Q: The target is a transcriptional repressor from Actinomycetes: MTGRRDDVRRALSTTDGFRSAQDIYADLRAAGSRIGLTTVYRALQVLSDSGEVDVLRTDEGEAVYRACRTDEHHHHLVCRVCGRTVEIEGPAVEKWAEAIGAEHGFRDVTHTVEVFGTCSNH

The starting minibinder is: GPRKLFKNVIKEIEKLSDPEANENLLVLARLMKENGGDIIDPELERLFDDRLDKINDDEDLFDRIMDHPKYRKHYVIIKDQYFWAKLQRR

Here is the predicted structure of the unmutated complex.
């Protein structure tokens, strides 16, 4: 798994944007890897659990993945037509989530925020 | 719910005319239906994974599935629900 996980991590790091597990698998196979599809999925699950990968679910229900670039929390603006993605920073959302958690006696609060729209190409 | 979704997927696949594609996709769909769309038993996960990898390693079979709109639709529904359920358990 570790060598396969490194291969998946490397494939994610060389690409800008969200990709399906099927696309990642196809790229690795085209580059000569003998990795199986389910191994790609399980590597992505481990990388997501460790915070190394961002995961989004498209309007059609497919999970798409991208390497996290920093320890900083960030959000995404995603075109619902073509999938174009812009990283956005929202420290106000982080402060709001932390304040709500503290108000109700929670600590170690996390949140997810994604913004969907239609880009100017449509 | 998930049980009804996969019951309908099974019925739609059974109407299609490629026996090899039917056999392979029905194995996956029945596992999903019987487990309510979330397979937790490690033995059943292995069976699902082995069959999914078999489909993807068989280029002719995979191409026939992906080139047929209805086979492709059901393949995607089955595969994506399986892995999405695992992401939700974190």
């Amino acid at each position: 798994m570790t060598g396969r996980r490194d291969d998946v991590r490397r494939a994610l790091s060389t690409t800008d944007g969200f990709r399906s597990a099927q696309d990642i698998y196809a790229d690795l196979r085209a580059a000569g890897s003998r990795i199986g599809l389910t191994t790609v999925y399980r590597a992505l699950q481990v990388l997501s659990d460790s915070g190394e990968v961002d995961v989004l679910r498209t309007d059609e229900g497919e999970a798409v993945y991208r390497a996290c670039r920093t320890d900083e929390h960030h959000h995404h603006l995603v075109c619902r037509v073509c999938g174009r993605t812009v990283e956005i920073e929202g420290p106000a959302v982080e402060k709001w989530a932390e304040a709500i958690g503290a108000e109700h006696g929670f600590r170690d609060v996390t949140h997810t925020v994604e913004v969907f729209g239609t880009c100017s190409n449509h | 719910g998930p049980r009804k979704l996969f019951k309908n997927v099974i019925k739609e696949i059974e109407k299609l005319s490629d026996p090899e594609a039917n056999e392979n996709l029905l194995v996956l769909a029945r596992l999903m239906k019987e487990n309510g769309g979330d397979i937790i038993d490690p033995e059943l996960e292995r069976l699902f994974d082995d069959r999914l990898d078999k489909i993807n390693d068989d280029e002719d079979l995979f191409d026939r599935i992906m080139d047929h709109p209805k086979y492709r639709k059901h393949y995607v529904i089955i595969k994506d629900q399986y892995f999405w359920a695992k992401l939700q358990r974190r």

A: All structures and binding outcomes here are computed predictions, and none has been measured.

Q: I only have budget for variants that improve binding. Does F83Y+K86M qualify?

A: It doesn't; predicted binding goes down. In binder helix 5, Phe83 rests against the target's Thr38 and Tyr41, while Tyr83 keeps only Tyr41. Met86 engages target Arg42 and Gln45, which Lys86 only grazes. The added hydroxyl may fit poorly, but the two effects can't be separated.

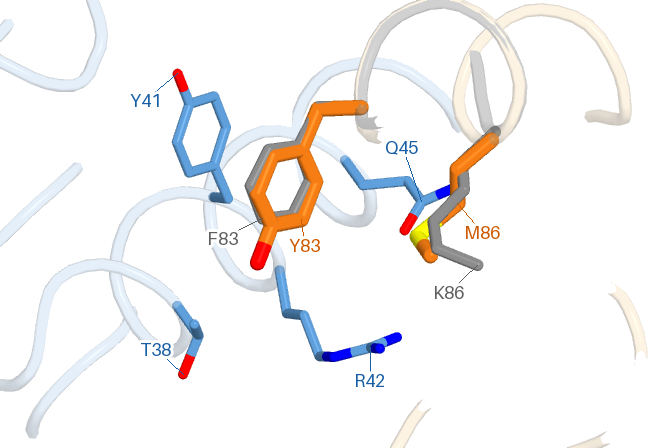
F83Y+K86M beside target Thr38, Tyr41, Arg42 and Gln45, with old side chains gray, new ones orange and target residues blue. The close-ups each come from a single predicted structure, whose polar contacts are dashed; the description keeps to bonds found in a majority of the models.

Q: If we introduce W84E+R90K, should we expect the binder to improve?

A: No, expect a decline, with no reliable placement on the target. Binder Trp84 lies against target Arg57 and Ala63, whereas the terminal Arg90 has no steady partner. Losing the broad tryptophan ring is the likelier cause.

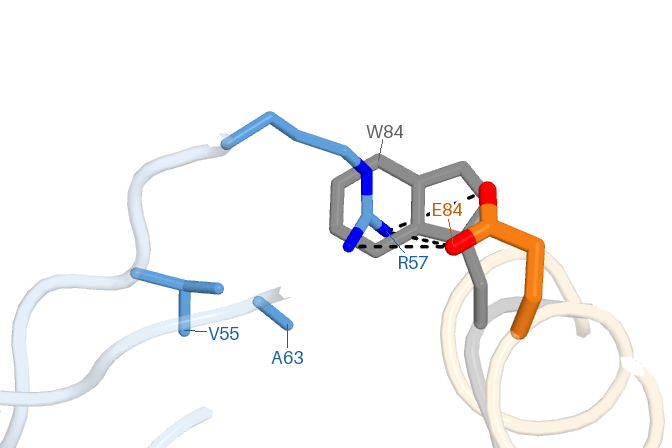
W84E with target Val55, Arg57 and Ala63.

Q: How would you characterise the impact of D80F+Q81E on the bound state?

A: The modelled bound state is greatly destabilised, and its geometry becomes uncertain. Binder Asp80 sits near the like-charged target Glu62, and Gln81 skims target Arg57. Removing a repulsion sounds helpful, but phenylalanine may be too bulky here.

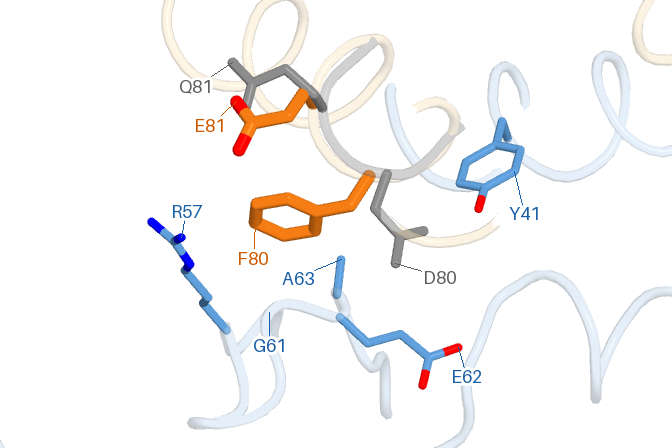
D80F+Q81E with target Tyr41, Arg57, Gly61, Glu62 and Ala63.

Q: I'm tempted to drop F62H+Y75F from the panel. Would that mean missing a better binder?

A: Yes, keep it; it is predicted to bind far better. In binder helix 4, Phe62 only brushes target Gln22, but His62 nestles against Tyr25 and Gly36 and hydrogen-bonds to the Leu37 backbone. In helix 5, Phe75 gives up tyrosine's hydrogen bond to target Gln22 for nonpolar contact with Leu37.

The binder also shifts. Its Asp53 gains a salt bridge to target Arg42, and its Asn56 reaches Gly36 and the Thr38 backbone, while some helix 3 contacts with target Leu37 and Thr38 disappear. The gain may reflect this whole rearrangement. Both mutations enter the template.

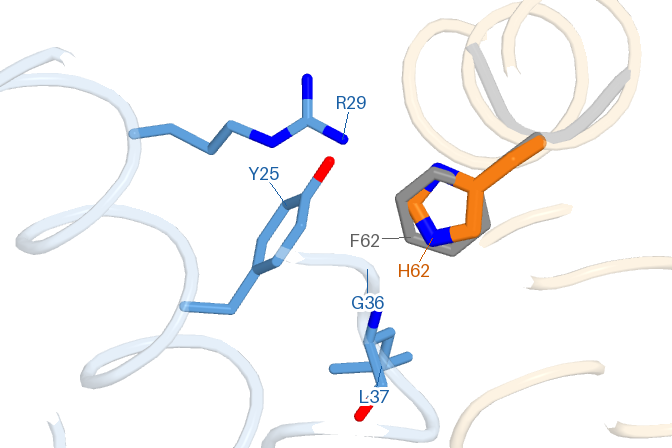
F62H, with the old binder laid onto the new pose, beside target Tyr25, Arg29, Gly36 and Leu37.

Q: Does N56L+E59R damage binding to the target?

A: It does; predicted binding suffers badly, leaving no dependable arrangement. Binder Asn56, in helix 3, hydrogen-bonds to target Thr39 and the backbone of Leu37 and Thr38, which a leucine side chain cannot do. Arg59 also replaces a glutamate salt-bridged to target Arg34 with a like charge. Either could hurt.

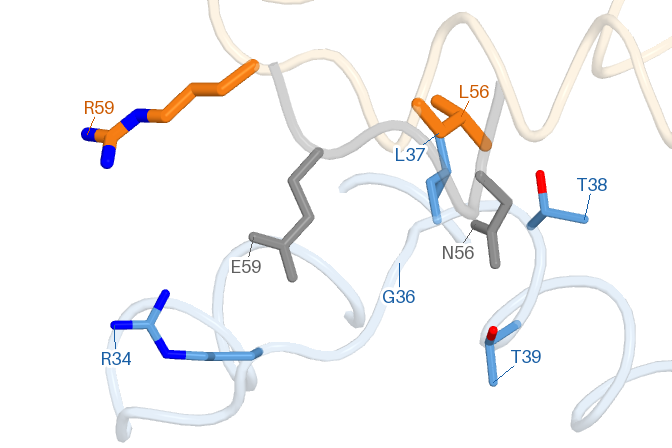
N56L+E59R with target Arg34, Gly36, Leu37, Thr38 and Thr39.

Q: Does the I40T+F75Y variant hold onto the target as well as the template?

A: No, it is predicted to hold far less well, with no convincing docked position. Binder Phe75 touches target Leu37, and tyrosine adds a polar group there. Ile40, in a binder loop, has no steady target contact. These contacts don't explain so large a loss.

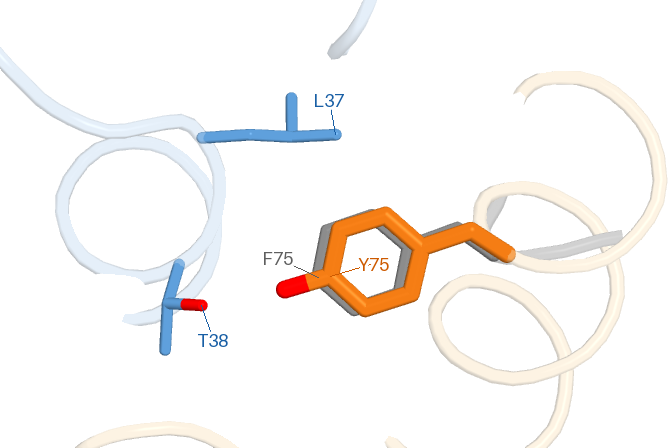
F75Y with target Leu37 and Thr38.

Q: Would K70E+K79L earn a place in my budget?

A: It would; predicted binding goes up. In binder helix 5, Leu79 gives up lysine's contact and hydrogen bond with target Thr38 but stays against Leu37 and Tyr41. That greasy surface plausibly prefers leucine to a charge. Position 70 has no steady partner either way, though its contribution can't be excluded. Both mutations join the template.

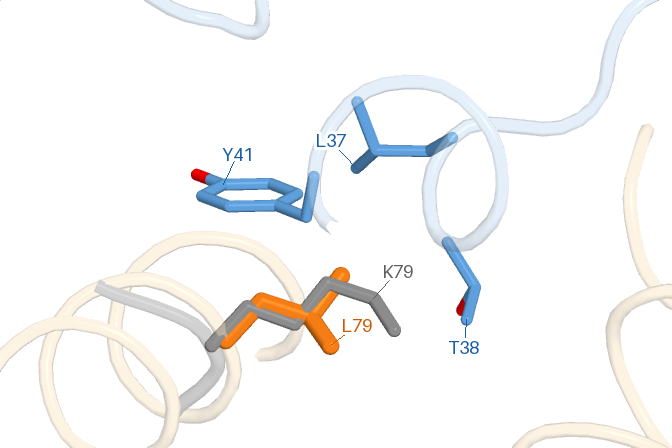
K79L with target Leu37, Thr38 and Tyr41.

Q: Should we expect an improvement from D49N+L52M?

A: No, expect no meaningful change. In binder helix 3, Asn49 turns the salt bridge with target Arg42 into a hydrogen bond, and Met52 covers target Thr38 as leucine does. Both partners stay engaged, so the charge at 49 seems dispensable.

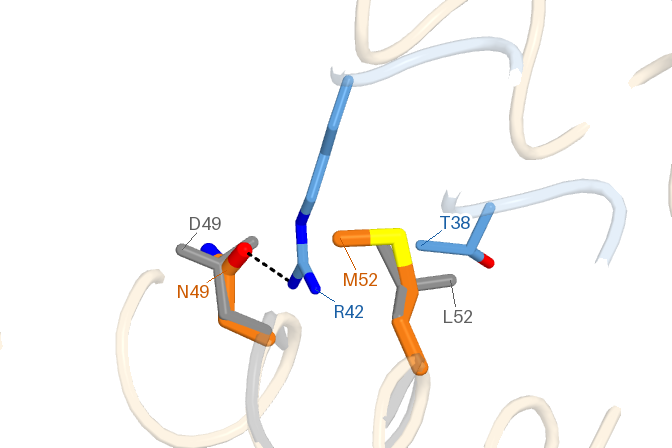
D49N+L52M with target Thr38 and Arg42.

Q: What does Q81E+K86E do to the bound state?

A: The modelled bound state is essentially unaltered. Binder Glu81 converts a hydrogen bond with target Arg57 into a salt bridge, while Glu86 loses most of lysine's contact with target Gln45. The effects may cancel, or both may be small.

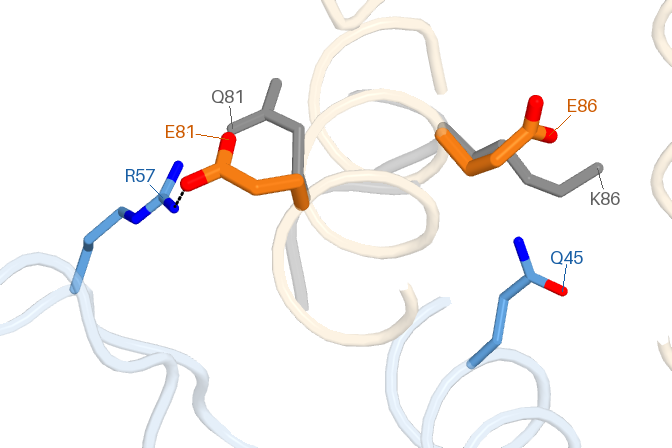
Q81E+K86E with target Gln45 and Arg57.

Q: Would I miss a better binder by dropping L79I+F83M?

A: No, it is predicted to bind about the same. Binder Ile79 trades target Leu37 for Thr38 and keeps Tyr41. Met83 retains target Tyr41 and Gln45 but loses phenylalanine's contact with Arg42. This patch apparently accepts several hydrophobic shapes.

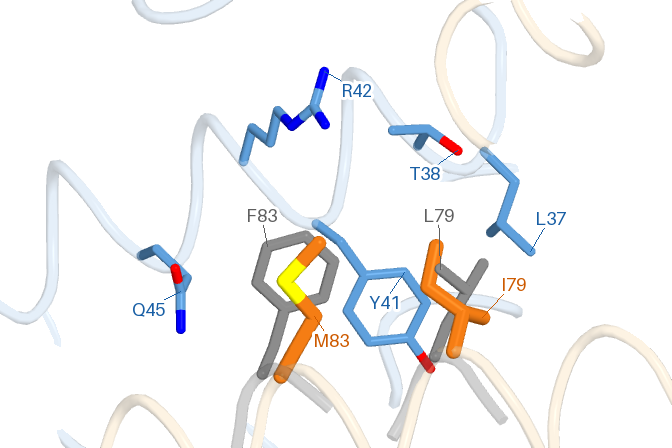
L79I+F83M with target Leu37, Thr38, Tyr41, Arg42 and Gln45.

Q: Assess whether R72K+Q81R harms binding.

A: It doesn't; predicted binding is stable. In binder helix 5, Lys72 preserves arginine's hydrogen bond to target Gln22. Arg81 replaces a hydrogen bond to target Arg57 with a like-charge approach, so that pairing probably matters little.

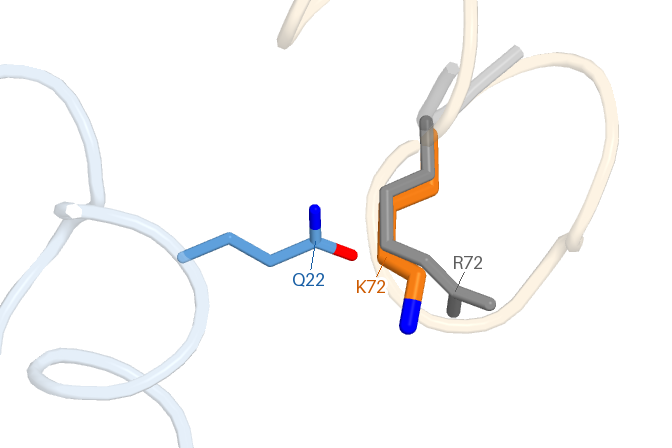
R72K with target Gln22.

Q: Does K33E+H62D grip the target as well as the template?

A: Yes, about as well in the prediction. Binder Asp62 abandons histidine's contacts with target Tyr25, Gly36 and Leu37 for a salt bridge to Arg29, and binder Phe75 leaves Leu37. The new bridge may compensate. Position 33, in helix 2, has no steady partner before or after.

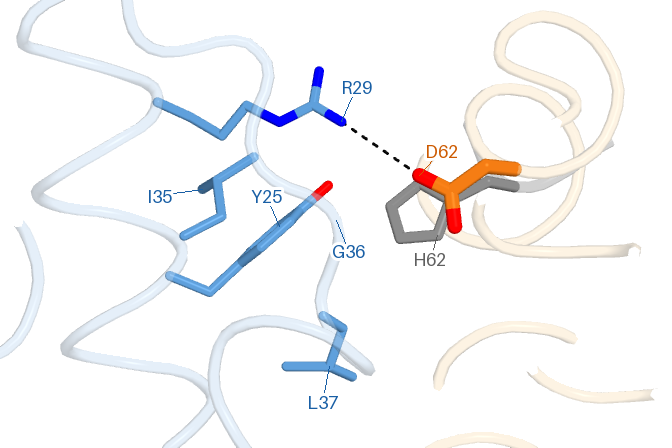
H62D with target Tyr25, Arg29, Ile35, Gly36 and Leu37.

Q: Does N56E+F75Y qualify as an improvement worth paying for?

A: It doesn't; predicted binding is flat. Binder Glu56 keeps asparagine's hydrogen bond to target Thr39 and adds bonds to the Thr38 and Thr39 backbone. Tyr75 stays against target Leu37 and hydrogen-bonds to Thr38. So tyrosine is tolerated in this setting, despite round 6.

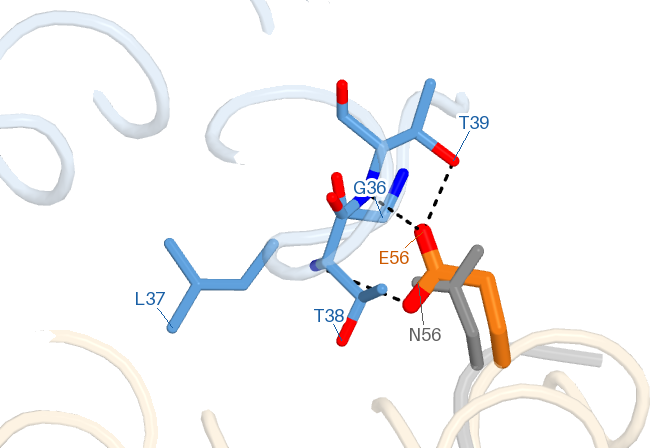
N56E with target Gly36, Leu37, Thr38 and Thr39.

Q: If we introduce K4E+I40T, should binding improve?

A: No, expect much the same. Neither binder position, in helix 1 or the loop, steadily touches the target before or after. Both round 6 mutations now appear tolerable, so that loss may depend on their combination or on the earlier template.

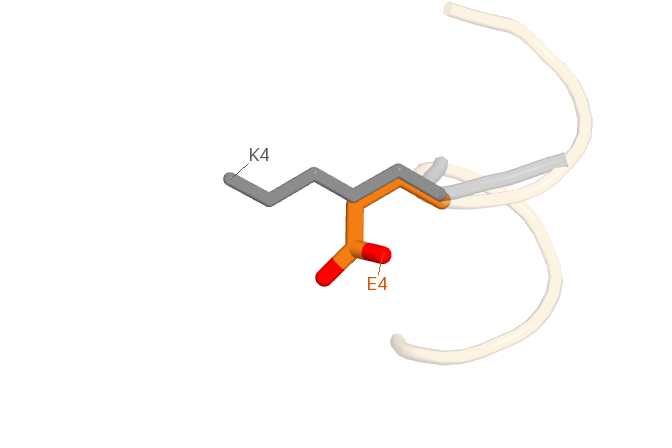
K4E, with no target residue close enough to be drawn.

Q: How does D80N+R90T affect the bound state?

A: Its predicted stability hardly changes. Binder Asn80 removes the charge clash with target Glu62 and hydrogen-bonds to the Gly61 and Ala63 backbone, but loses aspartate's bond to Tyr41. Thr90 hydrogen-bonds to the target's Asp49, which arginine only grazes. It looks like an even exchange.

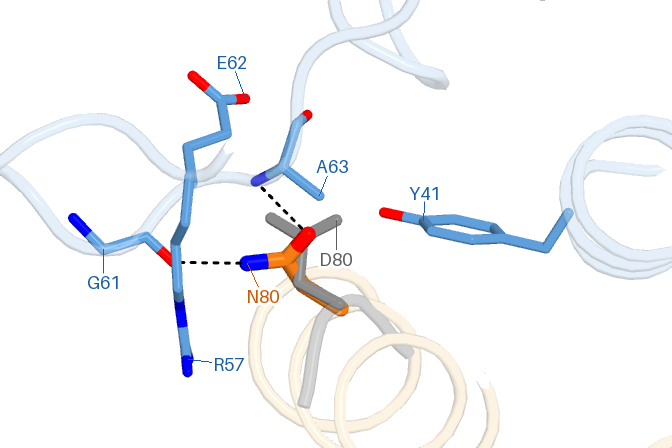
D80N with target Tyr41, Arg57, Gly61, Glu62 and Ala63.

Q: Suppose I drop E59D+Q81V. Am I losing a better binder?

A: No, its predicted binding matches the template's. Binder Glu59 only skims target Arg34 in this template, and the shorter aspartate loses touch. Val81 cannot make glutamine's hydrogen bond to target Arg57, again suggesting that bond is expendable.

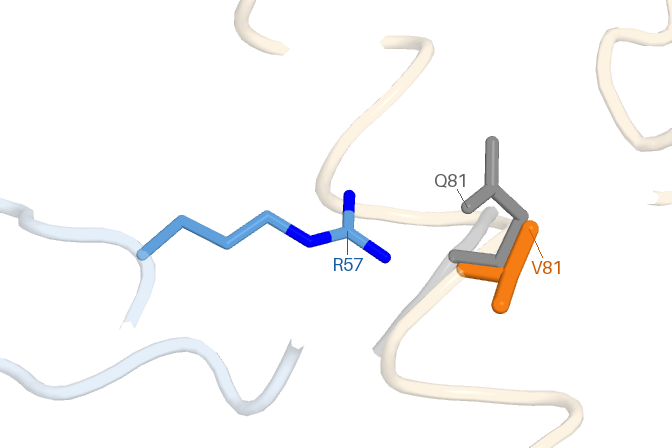
Q81V with target Arg57.

Q: Is D49E+K86E damaging to binding?

A: It isn't; predicted binding holds steady. Binder Glu49 keeps the salt bridge to target Arg42 despite its extra length. Glu86 again retreats from target Gln45, so lysine's contact there seems minor.

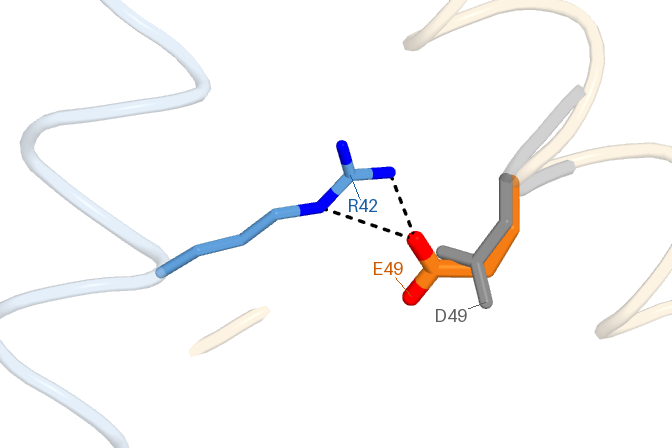
D49E with target Arg42.

Q: Does D80V+Q81E still hold on as well as before?

A: Yes, just as well as modelled. Binder Val80 stays against target Tyr41, shedding both aspartate's hydrogen bond and its repulsion with Glu62. Glu81 forms a salt bridge with target Arg57. With Q81E tolerated again, the bulky Phe80 is the likelier cause of round 3's loss, although that template differs.

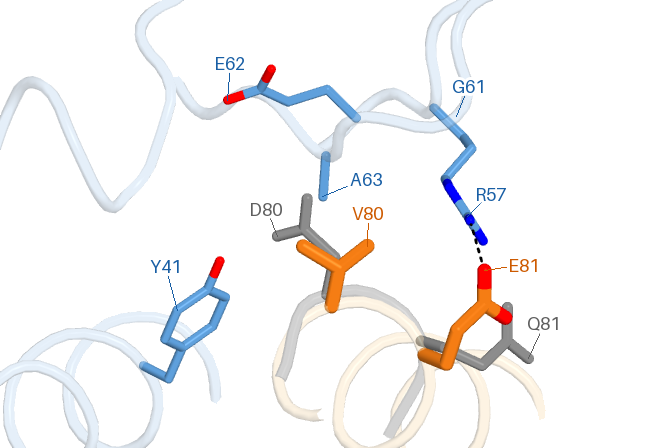
D80V+Q81E with target Tyr41, Arg57, Gly61, Glu62 and Ala63.

Q: Does F83M+L87R make the cut for my budget?

A: It doesn't; predicted binding is level. Binder Met83 keeps only target Tyr41, losing Arg42 and Gln45, and Arg87 keeps leucine's contact with target Val55 but not Gln45. Binder Asp80 gains a salt bridge to target Arg57, which may offset the losses.

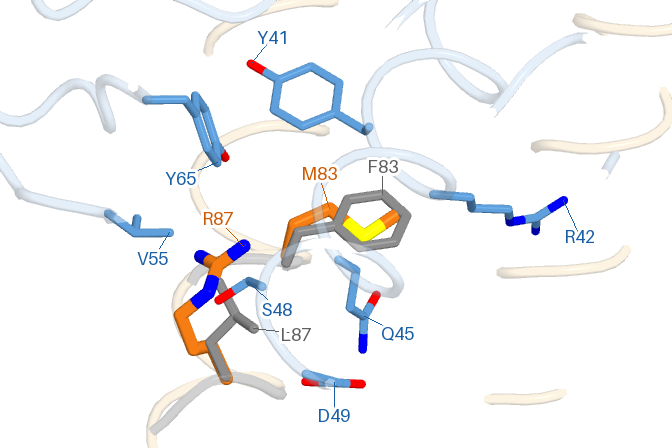
F83M+L87R with target Tyr41, Arg42, Gln45, Ser48, Asp49, Val55 and Tyr65.

Q: Which design comes out best overall?

A: The template from round 7, carrying F62H+K70E+Y75F+K79L. It is predicted to bind far better than the start, with a confidently modelled interface.

Its sequence is: GPRKLFKNVIKEIEKLSDPEANENLLVLARLMKENGGDIIDPELERLFDDRLDKINDDEDLHDRIMDHPEYRKHFVIILDQYFWAKLQRR

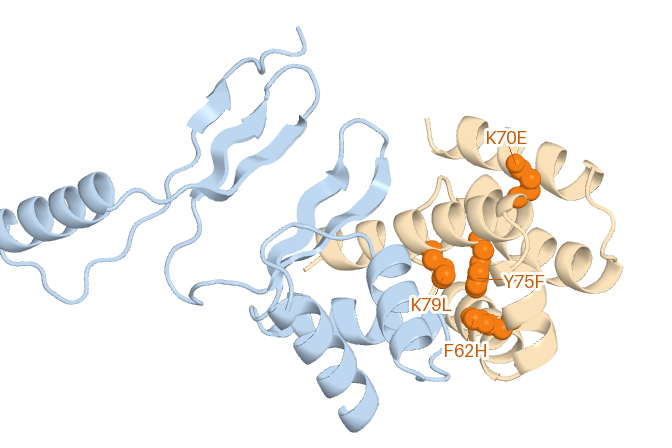
The whole final complex, with the target pale blue, the binder pale orange and side chains that differ from the start as orange spheres.

Q: What does this target want from a binder?

A: The predictions favor hydrophobic cover for target Leu37 and Tyr41, supplied by binder Met66, Phe75, Leu79 and Phe83. Isoleucine at 79 and methionine at 83 also serve. Binder Trp84 spreads over target Val55, Leu56 and Arg57, and its large ring looks worth keeping.

Around that core, they favor polar partners. Binder position 56 suits a hydrogen-bonding side chain, asparagine or glutamate, near target Thr38 and Thr39. Position 62 suits histidine against target Tyr25 and the Leu37 backbone, or aspartate toward Arg29. Binder Asp49 and Asp53 pair with target Arg42, Asp63 with Arg29, and arginine or lysine at 72 with Gln22.

They disfavor a bulky ring at binder position 80, glutamate at 84, leucine at 56 alongside arginine at 59, and tyrosine at 83 alongside methionine at 86, though each warning comes from paired mutations. Binder positions 49, 81 and 86 tolerate changes of charge, but extra salt bridges or hydrogen bonds at the rim bring no clear predicted gain.